A phenylalanine on a loop, followed by a glycine and a proline, is the landmark of this binding site on a DUF2141 domain-containing protein from Cyclobacteriaceae. Facing it is a 68-residue helical minibinder.

Target sequence: MSSLVFFMLYFWMATPINTQFSVTFTNLPSNQGYVYVLLFNQPDGFPNQPHKAYRNFKVPIREGAAELSISGLPVGTYAISTFHDHDNDGVLRTGAFGIPKDAYGFSNNAKGLFGPPPFEKAAFRLQEVPKKISIRMNL

Starting binder: DEEDDIEAAMRAGLEWFERTLRELRENASSSSSSDDDDDFMRSARLGLAQMMYQIYLEGAREAEEEAQ

Modelled complex:
């Protein structure tokens, strides 16, 4: 099998229609910095332990929104936690009152009572049919 | 009591945030790797600590609003 044929198959496999997943992050306060995305495929470590996430992403912001497109993920249950690092330096930003003010969000726009939502509230099913979701960031 | 729940949520968020910052400072004081993955994790941990703090503060605020 020629190297050219293998190369073309590789490109097609890298963007398969039946496993495409995309997420749009909205309500971002500016185009400055990046949106950090933690993609979990199981509850352990959700929402705040990136070393237990299945994948981690750093997404640029354009025109007040960010978009992440992923192909080739296994069929399964996932959840996303995300935050906007306004300065892209990992340094905590403080507002006028010394309170942190970076935007954050979770898949399904999930919310907890006195703390973060559990994985189950943020969980969504990824299947072979292309899936598009939206996360509205909390300011 | 609802006011006790608000105070507990704020304290939990602050404690989680302060613990995470302490861990980040302790890790930064050691000989650092030039691995890009380590740089991502360091930056992400600080932002995640801020996120957790904001979540606990928002929960406390919503509980206060419902009490009105």
């Amino acid at each position: 099998m020629s190297s050219l044929v293998f190369f073309m198959l590789y490109f097609w496999m890298a963007t398969p229609i039946n496993t495409q997943f995309s997420v749009t992050f909205t309500n971002l306060p500016s185009n400055q910095g990046y949106v950090y995305v933690l993609l979990f495929n199981q509850p352990d470590g959700f929402p705040n332990q990136p070393h237990k996430a299945y994948r981690n992403f750093k997404v640029p912001i354009r025109e007040g929104a960010a978009e992440l497109s992923i192909s080739g993920l296994p069929v399964g249950t996932y959840a996303i936690s995300t935050f906007h690092d306004h300065d892209n330096d990992g340094v905590l930003r403080t507002g006028a009152f010394g309170i942190p003010k970076d935007a954050y969000g979770f898949s399904n726009n999930a919310k907890g009572l006195f703390g973060p939502p559990p994985f189950e509230k943020a969980a969504f099913r990824l299947q072979e049919v292309p899936k598009k979701i939206s996360i509205r960031m909390n300011l | 009591d609802e006011e006790d729940d608000i105070e507990a949520a704020m304290r939990a968020g602050l404690e989680w945030f302060e613990r995470t910052l302490r861990e980040l400072r302790e890790n930064a004081s050691s000989s650092s790797s030039s691995d890009d993955d380590d740089d991502f994790m360091r930056s992400a941990r600080l932002g995640l600590a801020q996120m957790m703090y904001q979540i606990y503060l928002e929960g406390a605020r919503e509980a206060e609003e419902e009490a009105q």

That phenylalanine is the target's Phe114, and the binder's second helix reaches it from target Tyr36, passing Tyr104 and Phe106. All structures and binding outcomes here are computed, and none is measured. Each mutant is compared with the current lead, the best design so far.

## Leu48 to glycine

What does L48G do in the second helix?

Prediction: It scores above the starting design and becomes the current lead. Leucine rests against target Leu38, Asn48, Pro50 and Phe83, whereas glycine only grazes Asn48 and Phe83. Binder Met52 now reaches target Pro47, so removing bulk may let the helix settle differently.

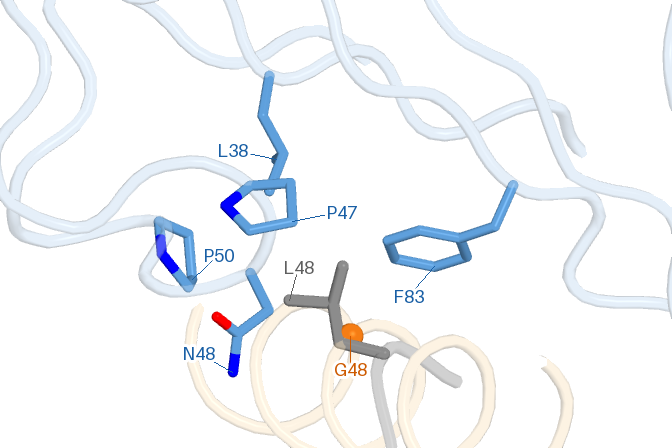
L48G, with the old side chain gray, the new residue orange, and target Leu38, Pro47, Asn48, Pro50 and Phe83 blue. Here and below, any dashes link polar atoms that lie close in one sampled model; the text goes by what most predictions agree on, which may be fewer bonds.

## Ala44 to asparagine

How does A44N fare, one turn away?

Prediction: It is expected to reduce affinity sharply. Alanine lies against target Tyr36 and Pro50, while the mutant cannot be placed reliably. A polar amide probably suits this greasy patch poorly.

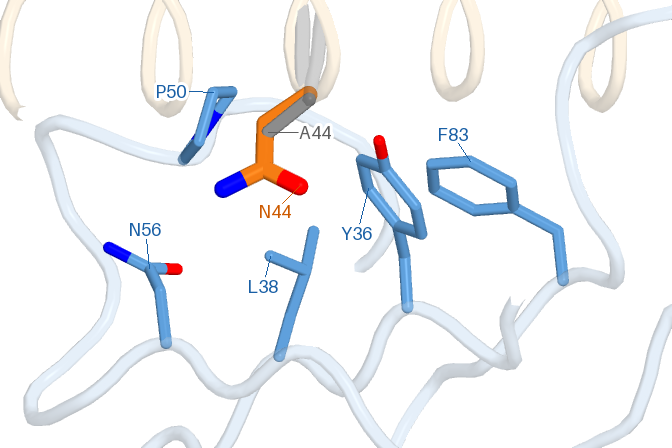
A44N beside target Tyr36, Leu38 and Pro50.

## Ser43 to alanine

What happens when S43A removes a hydroxyl?

Prediction: The mutant scores about level with the current lead. Both residues touch target Tyr36, suggesting that the hydroxyl adds little.

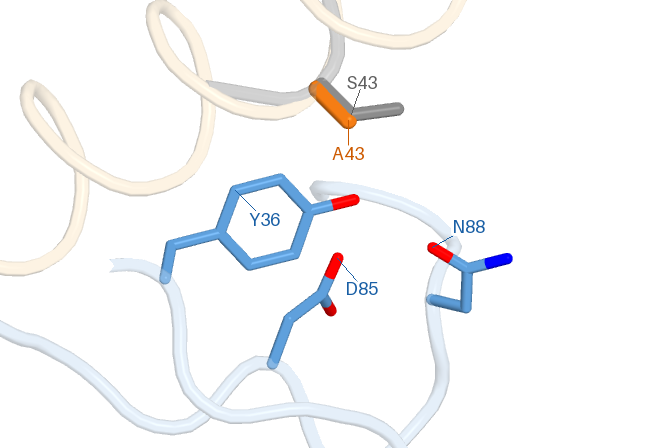
S43A near target Tyr36, Asp85 and Asn88.

## Leu46 to alanine

What does trimming a side chain with L46A do?

Prediction: It is predicted to weaken binding. Leucine's contact with target Gly90 disappears. Binder Tyr53 also loses target Pro100, and binder Tyr56 loses target Pro116, so the leucine may help seat the helix.

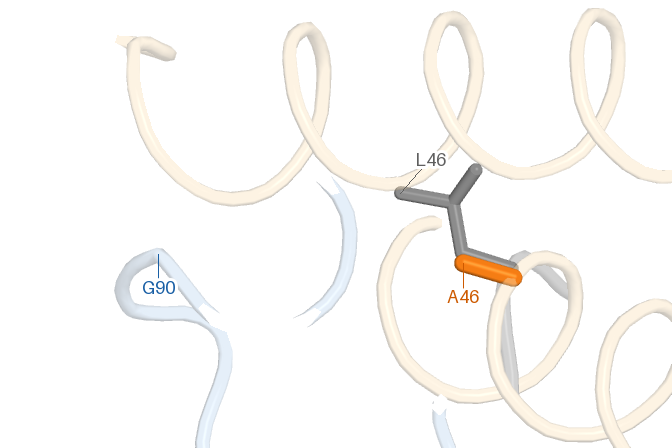
L46A opposite target Gly90.

## Gln50 to glutamate

Does the negative charge of Q50E matter?

Prediction: Expected affinity hardly changes. Glutamine touches target Leu92 and hydrogen-bonds to its backbone and to target Asp102. Glutamate instead puts like charges close together at Asp102, and the contacts do not explain why this is tolerated.

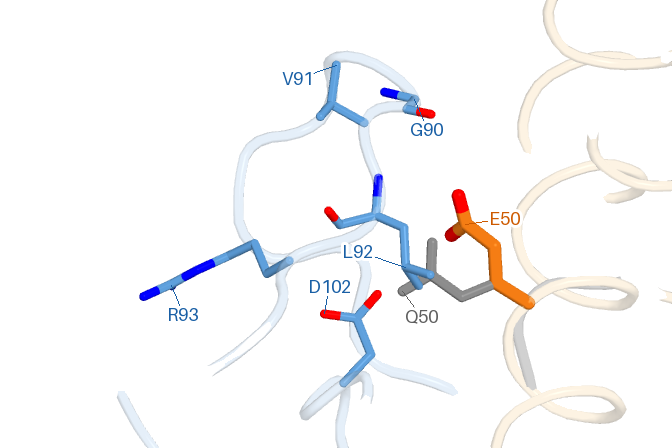
Q50E with target Leu92 and Asp102.

## Two tyrosines

What comes of pairing I6Y with M52Y?

Prediction: The pair scores far below the current lead, with no dependable bound arrangement. Beforehand, binder Ile6 brushes target Phe114, and Met52 fits against target Pro47, Asn48 and Pro116. A rigid ring may not fit where methionine bends, but either replacement could be responsible.

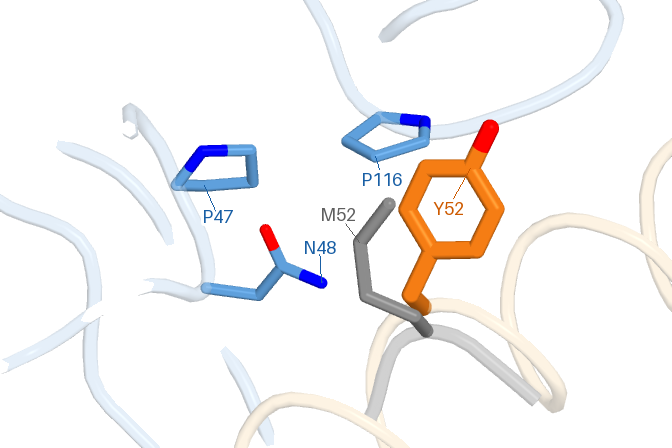
M52Y among target Pro47, Asn48 and Pro116.

## Ile55 to phenylalanine

How does the site respond to I55F?

Prediction: This replacement is predicted to weaken binding greatly. Isoleucine nestles among target Tyr104, Phe106, Gly115 and Pro116, while the mutant's placement is uncertain. Both side chains are hydrophobic, so size or shape is the likely problem.

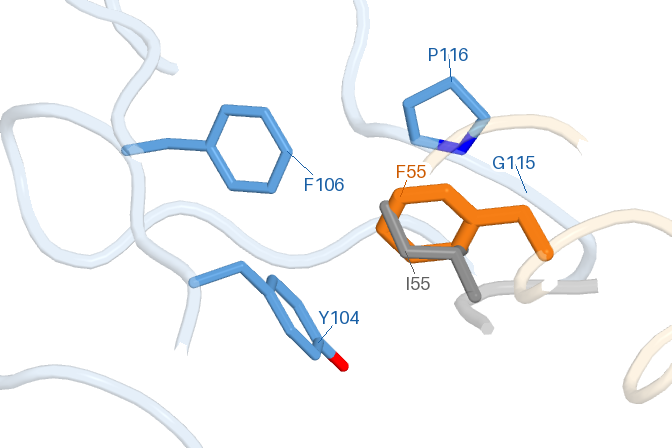
I55F with target Tyr104, Phe106, Gly115 and Pro116.

## Positions 21 and 44

What do L21I and A44L do together?

Prediction: They are expected to enhance affinity, and both join the current lead. Leu44 keeps alanine's contacts with target Tyr36 and Pro50 and adds Leu38 and Asn56, although binder Tyr53 loses target Pro100. Position 21, in the first helix, has no lasting target contact either way. Fuller packing at 44 is a plausible cause, but is not tested alone.

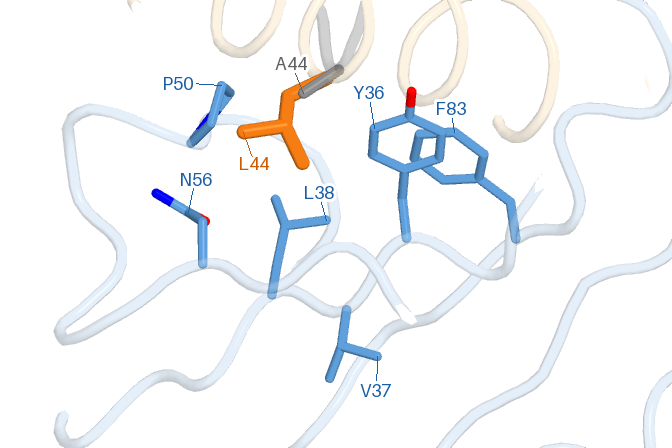
A44L against target Tyr36, Leu38, Pro50 and Asn56.

## Ser43 to arginine

What does the longer, charged side chain of S43R change?

Prediction: Modelled binding stays about the same, and serine remains. Arginine retains target Tyr36, reaches Asn88 and Asp89, forms a salt bridge with Asp85 and hydrogen-bonds to the Asn88 backbone. The cost of shedding water may offset these additions.

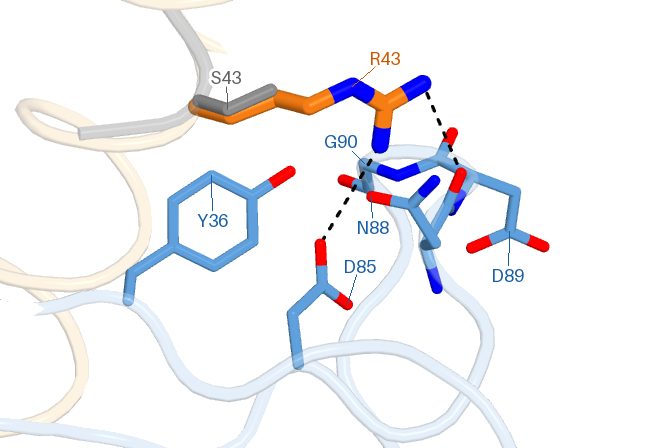
S43R with target Tyr36, Asp85, Asn88 and Asp89.

## Gln54 to leucine

How does a hydrophobic swap, Q54L, compare?

Prediction: It roughly ties with the current lead. Leucine keeps glutamine's contact with target Pro100 and trades a hydrogen bond to the Asp102 backbone for packing against Tyr104, perhaps an even exchange.

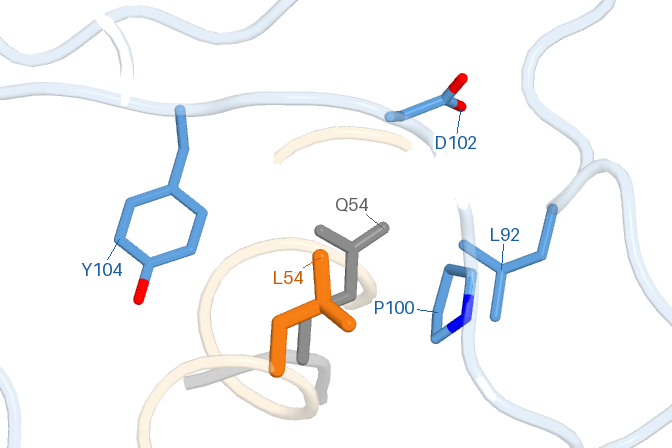
Q54L near target Pro100, Asp102 and Tyr104.

## Phe17 to tyrosine

What follows when F17Y adds a hydroxyl to the first helix?

Prediction: It is predicted to strengthen binding and is carried forward. Phenylalanine only skims target Asn48, whereas tyrosine hydrogen-bonds to it, the likely source of the gain.

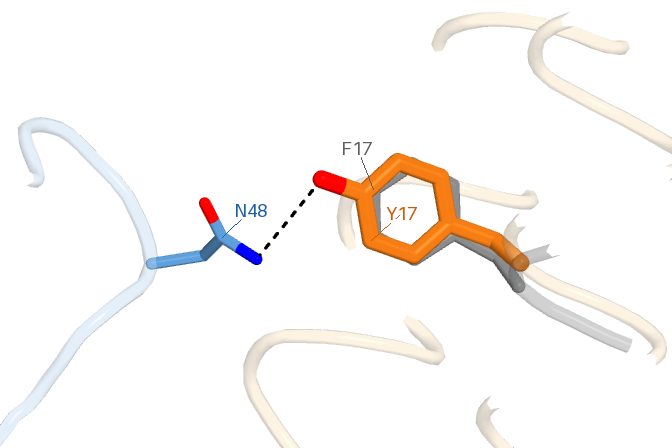
F17Y facing target Asn48.

## Positions 51, 52 and 54

What is the combined effect of M51W, M52H and Q54V?

Prediction: The trio is expected to reduce affinity steeply, and no reliable complex emerges. In the current lead, binder Met51 meets target Pro47, Tyr104 and Phe106, its neighbour Met52 packs alongside, and Gln54 bonds to the target's Asp102 backbone. Rings may crowd the methionine sites, though no single replacement can be blamed.

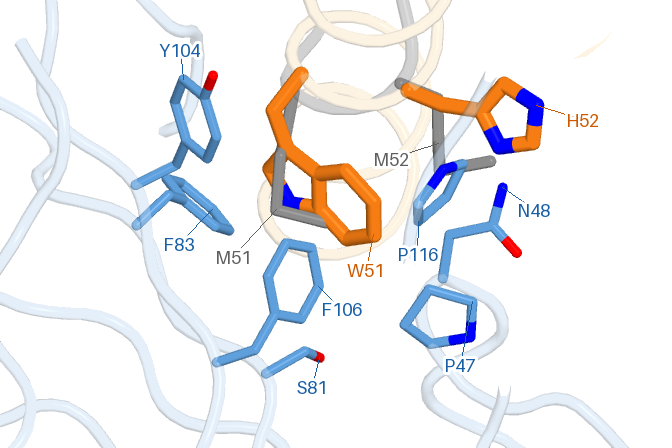
M51W and M52H amid target Pro47, Asn48, Tyr104, Phe106 and Pro116.

## Positions 40 and 50

Where do F40T and Q50Y leave the design?

Prediction: It scores below the current lead. Binder Phe40 covers target Tyr36, Asn56, Phe57 and Lys58, while threonine scarcely reaches the first two. Tyr50 finds target Pro100 where glutamine now has no stable partner, but binder Glu62 and Ala63 lose target Phe114. Lost packing may outweigh the gain.

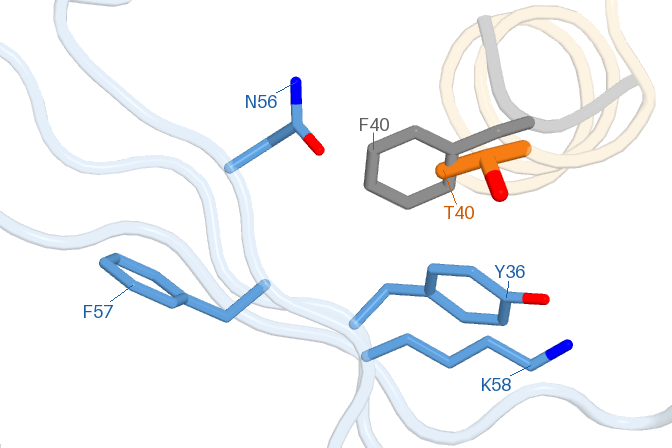
F40T over target Tyr36, Asn56, Phe57 and Lys58.

## Positions 17, 48 and 58

How do Y17M, G48A and E58D play out?

Prediction: Together they are predicted to weaken binding. Met17 gives up the hydrogen bond to target Asn48, which binder Ala48 now presses against. Asp58 keeps a hydrogen bond to target Tyr104 and adds a salt bridge to Lys101. Some packing on target Phe106 and Phe114 is also lost, leaving the cause unresolved.

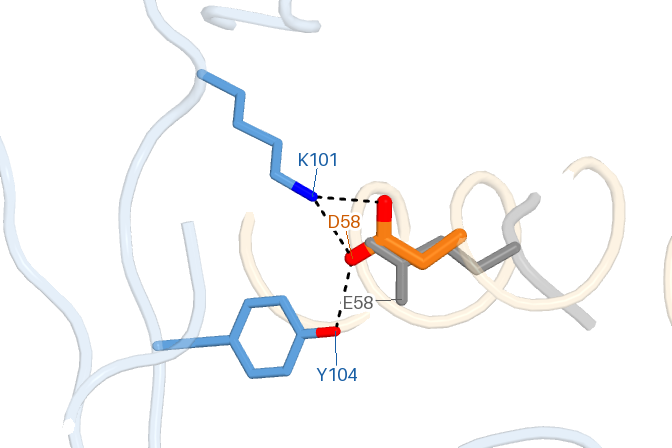
E58D beside target Lys101 and Tyr104.

## Tyr17 to threonine

What if Y17T puts the hydroxyl on a shorter side chain?

Prediction: This is expected to reduce affinity. The hydrogen bond to target Asn48 vanishes, presumably because threonine cannot span the gap.

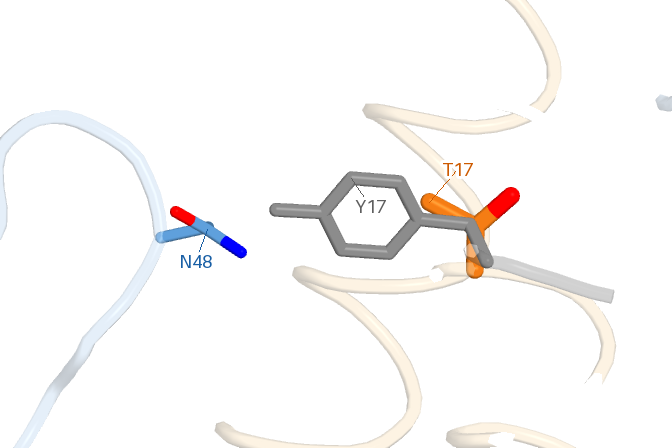
Y17T across from target Asn48.

## Gln50 to arginine

Does the positive charge of Q50R matter?

Prediction: The mutant scores below the current lead. Arginine forms a salt bridge with target Asp102 where glutamine has no persistent contact, but binder Glu62 loses target Phe114. Given the neutral result for Q50E, charge pairing does not explain this position.

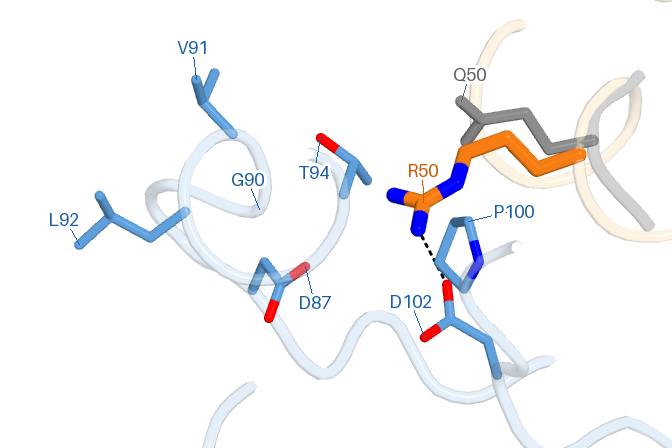
Q50R near target Leu92, Pro100 and Asp102.

## Positions 39, 43 and 66

What happens with D39I, S43R and E66L together?

Prediction: They are expected to enhance affinity, and all three enter the current lead. Leu66 lies against target Phe114, which glutamate only grazes. Arg43 keeps target Tyr36 and adds hydrogen bonds to Asn88, while position 39 has no consistent target contact. Since S43R alone is neutral in an earlier design, the hydrophobic contact at 66 is a plausible but unproven contributor.

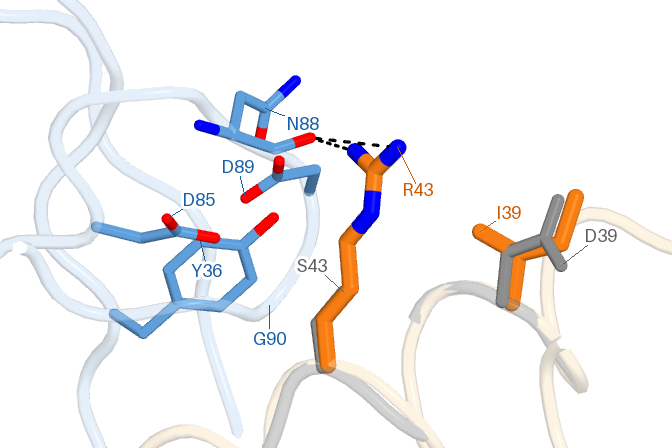
S43R and D39I with target Tyr36, Asp85 and Asn88.

## Leu44 to arginine

How does L44R compare?

Prediction: It scores far below the current lead. Arginine hydrogen-bonds to target Asn56 but loses leucine's contact with Leu38. Binder Phe40 also loses target Asn56 and Phe57, and binder Arg43 loses target Tyr36. As with A44N, polarity seems unwelcome here.

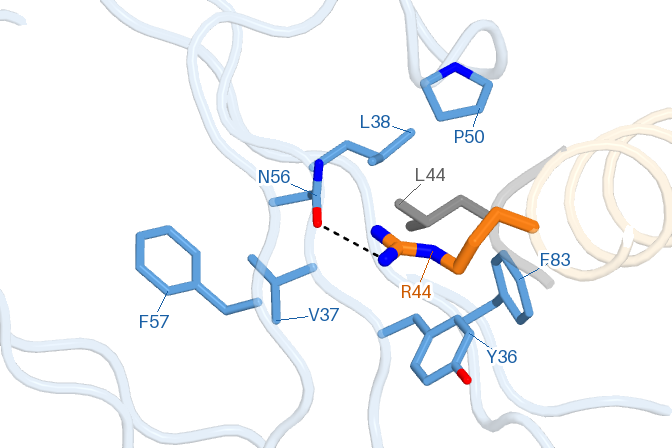
L44R among target Tyr36, Leu38, Pro50 and Asn56.

## What this target wants

The best design carries F17Y, L21I, D39I, S43R, A44L, L48G and E66L. It scores far above the start, with a confidently predicted interface.

Final binder: DEEDDIEAAMRAGLEWYERTIRELRENASSSSSSDDDDIFMRRLRLGGAQMMYQIYLEGAREAEELAQ

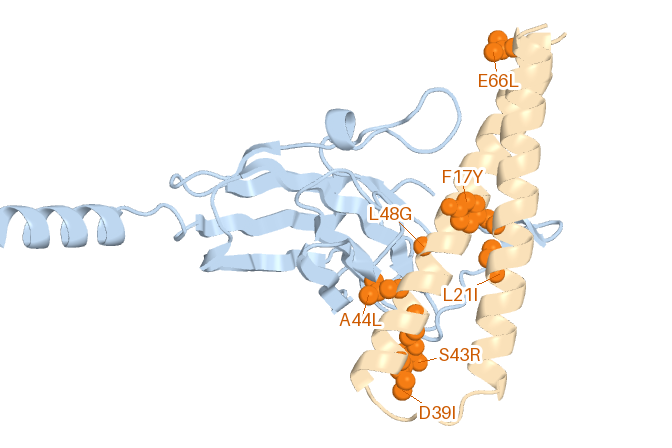
The final complex, with the target pale blue, the binder pale orange and side chains that differ from the start as orange spheres.

The predictions favor a largely hydrophobic face on the binder's second helix. Aromatic Phe40 and aliphatic Leu44 cover the patch around target Tyr36, while flexible Met51 and Met52 and branched Ile55 fit the surface formed by target Pro47, Tyr104, Phe106 and Pro116. Between these groups, glycine is preferred to leucine at binder position 48. Binder Tyr17 has the reach and the hydroxyl to bond with target Asn48, and binder Leu66 may help by covering target Phe114.

They disfavor polar or charged side chains at binder position 44, phenylalanine at 55 and short side chains at 17 or 46. Rings at 51 or 52 and a small residue at 40 are also suspect, though tested only in combination. A new salt bridge alone, at 43 or 50, brings no predicted gain.